Substitutions in a minibinder against the ferric uptake regulation protein

The target is the ferric uptake regulation protein of Agarivorans.

Target sequence: MSTANYIQRVSDYCNQNKLKFTPNRAAVLAILHQHQQALSAYDILAKLQQQQQNTKPPTVYRALDFLLQYHFIQHIESSSRYIIGHQHAPFTPQPLLICTDCKSVTQISLSESLKIELDQFAGQQGFRLHSQSYEFQGLCSGCQQGQVS

Starting binder sequence: SEEEEEEEEEEELLDALDELVNEAMENPSDEAIELVKIMIELVKNNGDSEDSKYFIRFLKENLQELKRKVKEQQ

Every structure and every effect on binding described here is a computed prediction, not a measurement.

Trial 1. For R to L at position 57, F to L at 58 and Q to H at 64, the predicted binding outlook is strongly negative. In the working design, for now the starting binder, all three lie on helix 3. R57 forms a salt bridge with target D65, hydrogen-bonds to target Y82 and packs against target Y61. F58 nestles among target A41, Y42, L45, P57 and Y61, while Q64 hydrogen-bonds to target S80. The variant cannot be placed reliably, and no single substitution can be blamed.

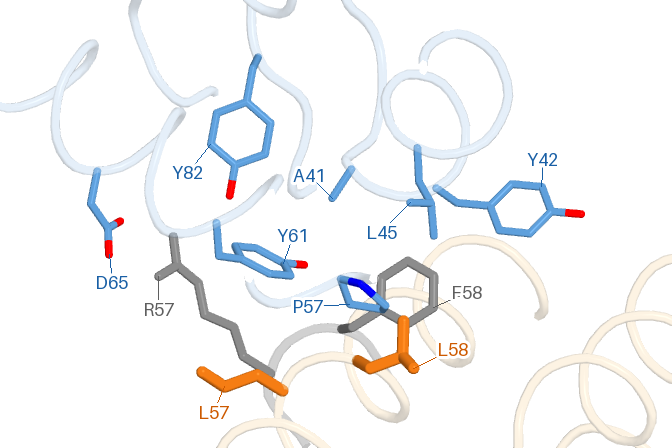
F to L at 58 and R to L at 57, overlaid on the earlier pose near target Y42, Y61 and D65, with old side chains gray, new ones orange and target residues blue. In every panel, a dashed line is a polar contact in that particular model; some don't hold up in repeat predictions, and the text doesn't count them.

Trial 2. M to P at position 25, in helix 1, seems in the prediction to hurt binding. Packing against target Y42 is lost and the binder shifts, breaking the salt bridges from its D15 and D18 to target K56. Proline lacks a backbone NH and may distort the helix. M25 stays.

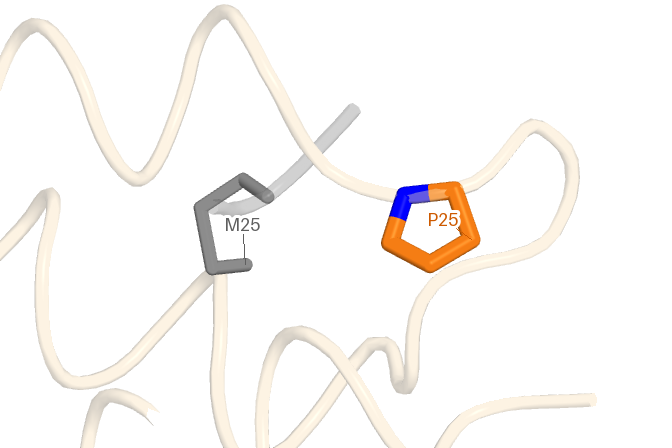
M to P at 25, with the old binder overlaid on the new pose and no target residue near enough to draw.

Trial 3. With F to N at position 58, predicted affinity falls sharply. No dependable binding mode remains. A small polar amide is probably a poor replacement for a ring in this largely nonpolar pocket, and F58 is retained.

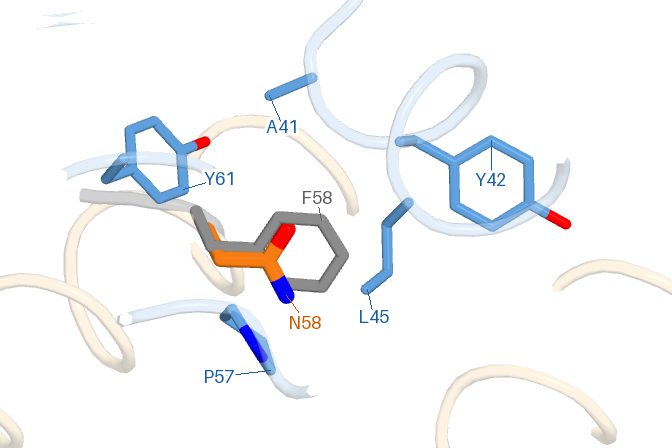
F to N at 58, beside target A41, Y42, L45, P57 and Y61.

Trial 4. Introduced together, D to N at position 18, D to T at 51 and F to I at 58 severely compromise predicted affinity. They remove the charges paired with target K56 and R62, respectively, along with the pocket's ring. The variant's position is uncertain, and the three effects cannot be separated.

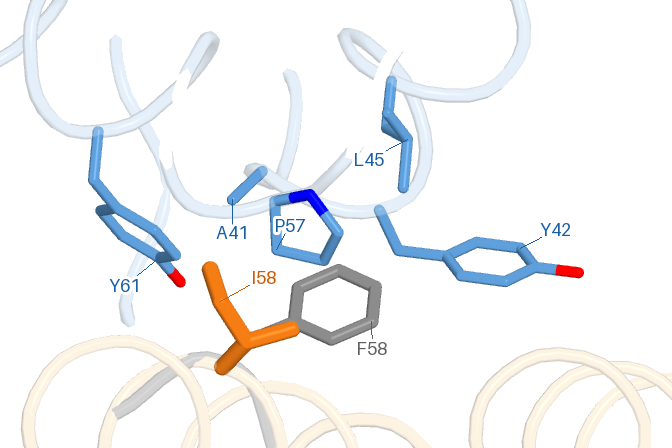
F to I at 58, overlaid on the earlier pose near target Y42, L45 and Y61.

Trial 5. E to Y at position 26 probably impairs binding, going by the prediction. The glutamate, on helix 1, only grazes target Y42, and the tyrosine finds no lasting contact. So small a difference does little to explain the result. E26 stays.

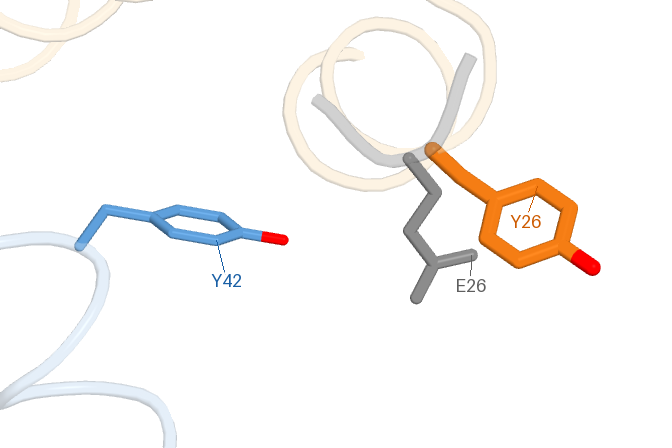
E to Y at 26, near target Y42.

Trial 6. According to the prediction, the variant with E to D at position 26, Y to H at 54 and F to A at 55 binds far worse than the working design. Y54 normally lies against target P58, Y61 and R62, and F55 against target P57. Shrinking both rings' contact surface may be why no clear complex emerges, though the shortened residue 26 could contribute.

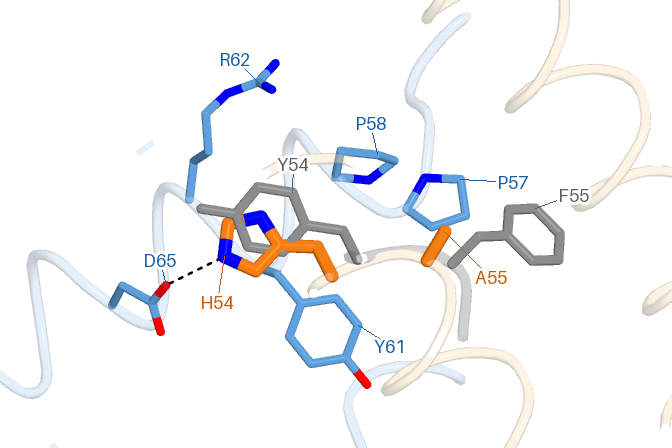
Y to H at 54 and F to A at 55, beside target P57, P58, Y61 and R62.

Trial 7. The predicted outlook for M to F at position 25 is very poor. Phenylalanine packs against target Y42 just as methionine does, so the contacts do not account for the drop. Perhaps the flexible methionine fits where a rigid ring is awkward.

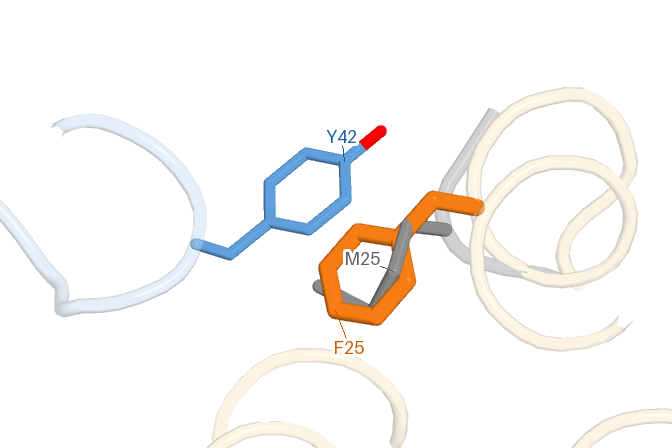
M to F at 25, next to target Y42.

Trial 8. D to Y at position 51 appears to do great harm to modelled binding. The aspartate, on helix 3, rests on target P58 and pairs with target R62. Tyrosine adds bulk and removes the charge, either of which could explain why the binder no longer docks convincingly.

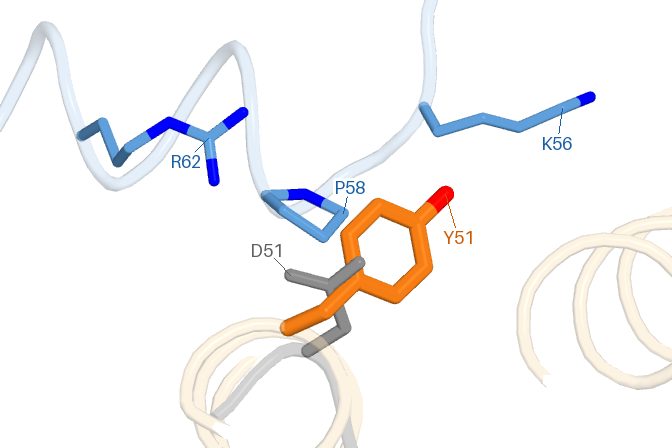
D to Y at 51, near target K56, P58 and R62.

Trial 9. When the binder takes R to A at position 57, F to Y at 58 and E to R at 61, expected affinity drops steeply. Alanine cannot reach target D65, and reversing the charge at 61 probably disrupts the glutamate's hydrogen bonds to target Y61 and Y82. With no trustworthy placement, the tyrosine's own effect cannot be read.

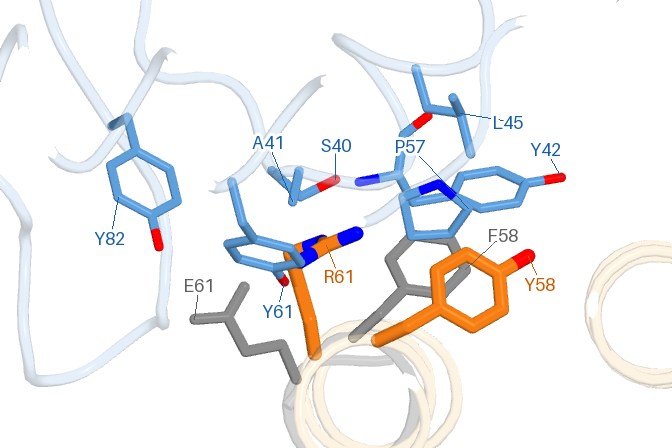
E to R at 61 and F to Y at 58, overlaid on the earlier pose near target Y42, Y61 and Y82.

Trial 10. Combining R to L at position 57, E to R at 61 and E to M at 65 leaves predicted affinity badly weakened. Positions 57 and 61 again lose their original polar groups, and 65 can no longer form its salt bridge with target R81. The binding geometry becomes uncertain, with no one cause isolated.

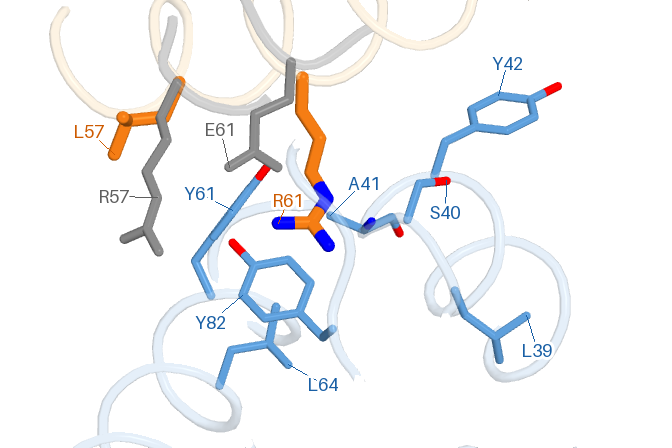
E to R at 61 and R to L at 57, overlaid on the earlier pose near target Y42, Y61 and Y82.

Trial 11. D to E at position 15, M to I at 25 and F to M at 58 probably impair binding severely, as modelled. Glutamate keeps the charge that faces target K56, but the side chains at target Y42 and in the pocket both change shape. No credible complex results, suggesting that nonpolar character alone is not enough.

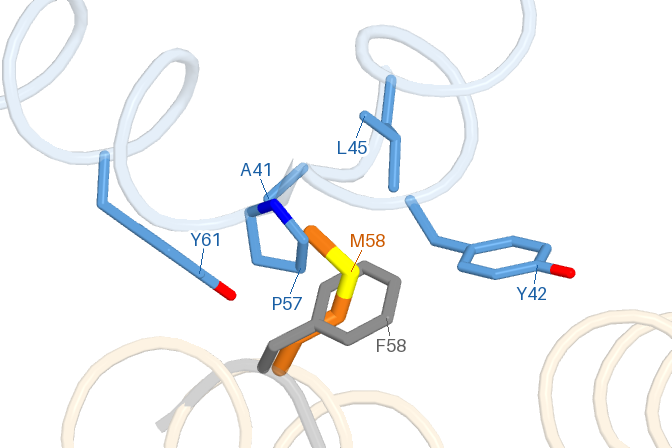
F to M at 58, beside target Y42, L45, P57 and Y61.

Trial 12. The variant with D to E at position 15, Y to W at 54 and F to M at 58 is predicted to bind much worse than the working design. It too lacks a reliable placement. Tryptophan may crowd target P58, Y61 and R62, but the two substitutions shared with trial 11 could equally be responsible.

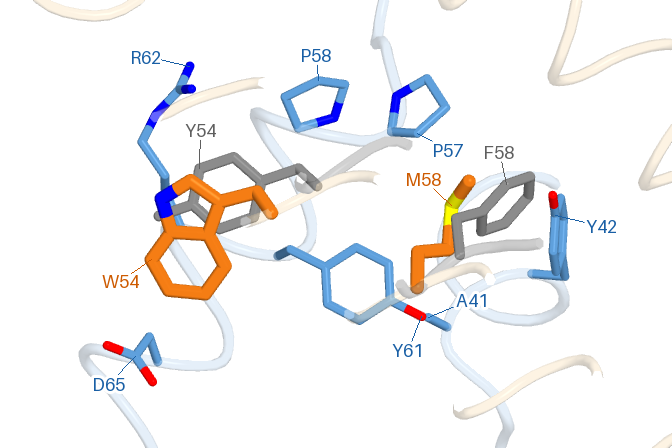
Y to W at 54 and F to M at 58, near target P57, P58, Y61 and R62.

Trial 13. For N to I at position 22, in helix 1, the computed outlook is negative. A hydrogen bond to target Y42 gives way to a glancing touch, and binder N62 also loses its packing on that ring. These losses plausibly explain the result, and N22 stays.

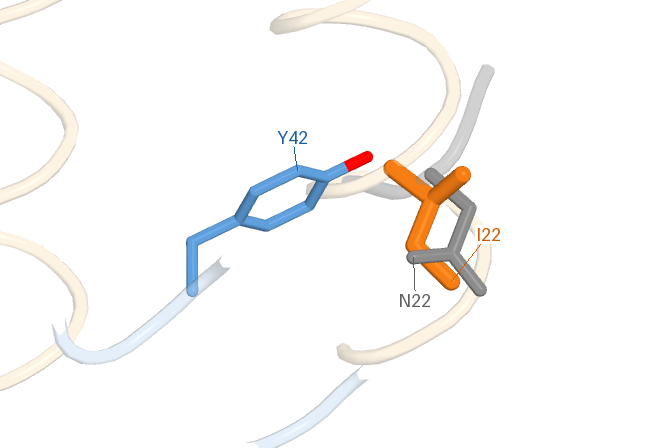
N to I at 22, next to target Y42.

Trial 14. R to Y at position 57 seems, computationally, to hurt binding badly. Tyrosine might pack against target Y61 but cannot form the salt bridge with target D65, and the variant has no well-defined position on the target. R57 is kept.

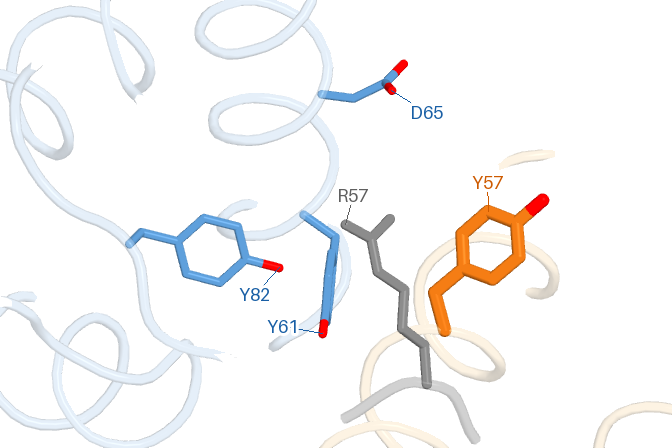
R to Y at 57, near target Y61, D65 and Y82.

Trial 15. Through D to S at position 18, predicted affinity rises. Serine gives up the salt bridge to K56, in a target loop, and binder F58 loses touch with target A41. These losses do not explain a gain, although binder D15 still pairs with K56, so a second acid may be unnecessary. This becomes the working design.

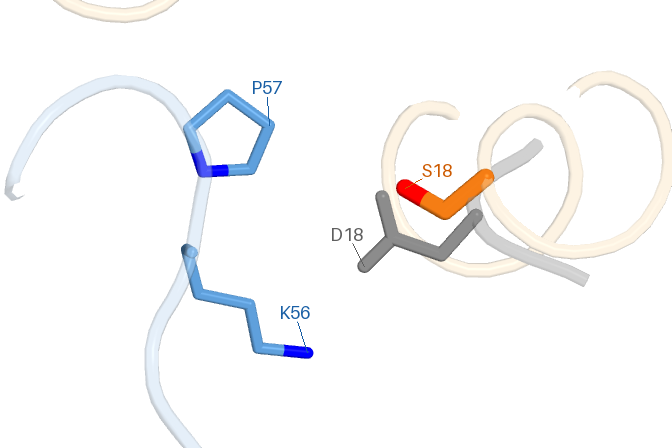
D to S at 18, near target K56 and P57.

Trial 16. Introduced into this binder, R to Q at position 57 lowers expected affinity. Glutamine still packs against target Y61 but loses the salt bridge to target D65 and the hydrogen bond to target Y82. As with tyrosine, packing seems unable to replace arginine's charged tip, so R57 remains.

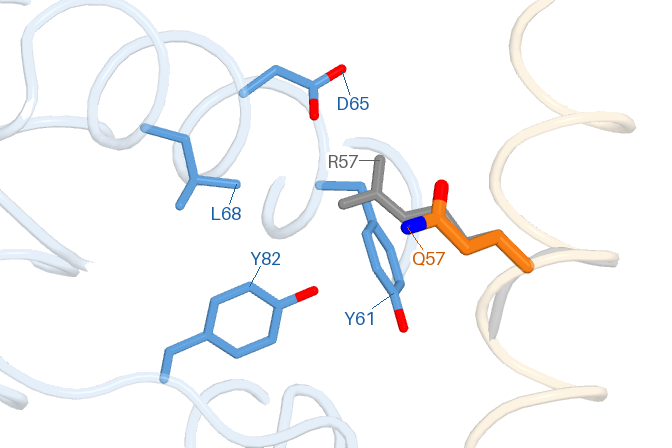
R to Q at 57, beside target Y61, D65, L68 and Y82.

Trial 17. F to Y at position 58 probably improves binding, by the prediction. Tyrosine keeps the contacts with target Y42, L45, P57 and Y61 and restores the one with A41, although binder N22 loses its hydrogen bond to Y42. The slightly longer aromatic side chain may fill the pocket better. It is carried forward, a reminder that a substitution can fare differently alone than in a group such as trial 9.

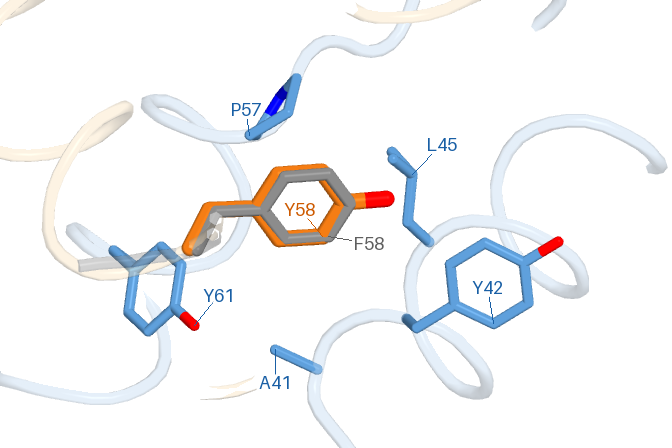
F to Y at 58, among target A41, Y42, L45, P57 and Y61.

Trial 18. According to the prediction, the variant with E to Q at position 3, E to V at 65 and R to E at 68 binds better than the working design. Position 3 stays clear of the target. R68 sat near the positive target R81 and K103, whereas E68 forms a salt bridge with R81, taking over from position 65, where valine now packs against it. Binder E61 also gains a hydrogen bond to target H75. Relief of repulsion is a plausible cause, but no substitution is isolated. All three are kept.

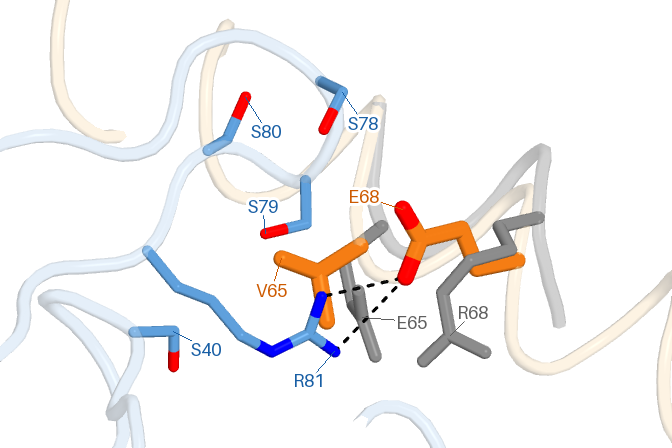
R to E at 68 and E to V at 65, near target S80 and R81.

The best design combines trials 15, 17 and 18. It is predicted to bind far better than the starting binder, with a confidently modelled interface.

Final binder sequence: SEQEEEEEEEEELLDALSELVNEAMENPSDEAIELVKIMIELVKNNGDSEDSKYFIRYLKENLQVLKEKVKEQQ

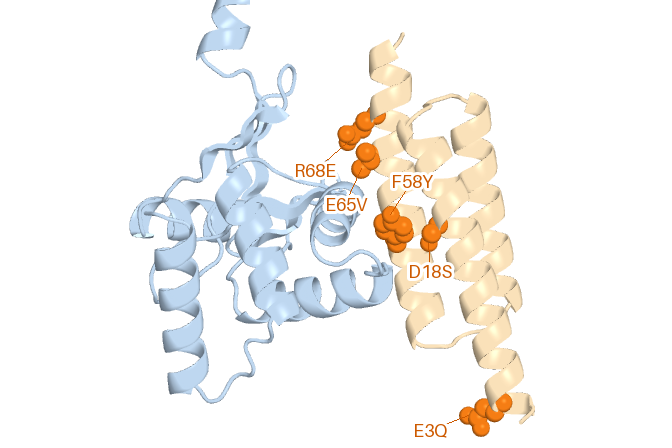
The final complex, with the target pale blue, the binder pale orange and side chains that differ from the start as orange spheres.

The predictions favor an interface carried by binder helix 3. Position 58 needs an aromatic ring, preferably tyrosine, for the pocket of target A41, Y42, L45, P57 and Y61. Arginine at 57 suits target D65 and Y82, and aspartate at 51 suits target R62. Y54 and F55 cover the target's two prolines, and E61 hydrogen-bonds to target Y61, H75 and Y82, though these three were changed only in groups. Target R81 is well served by valine at 65 together with glutamate at 68. On helix 1, the favored arrangement has M25 and E26 at target Y42, asparagine retained at 22, and D15 facing target K56 with serine at 18.

The predictions argue against losing the ring at 58 or the charge at 57, against tyrosine at 26 or 51, isoleucine at 22, and proline or phenylalanine at 25, and, more tentatively, against a positive charge beside target R81.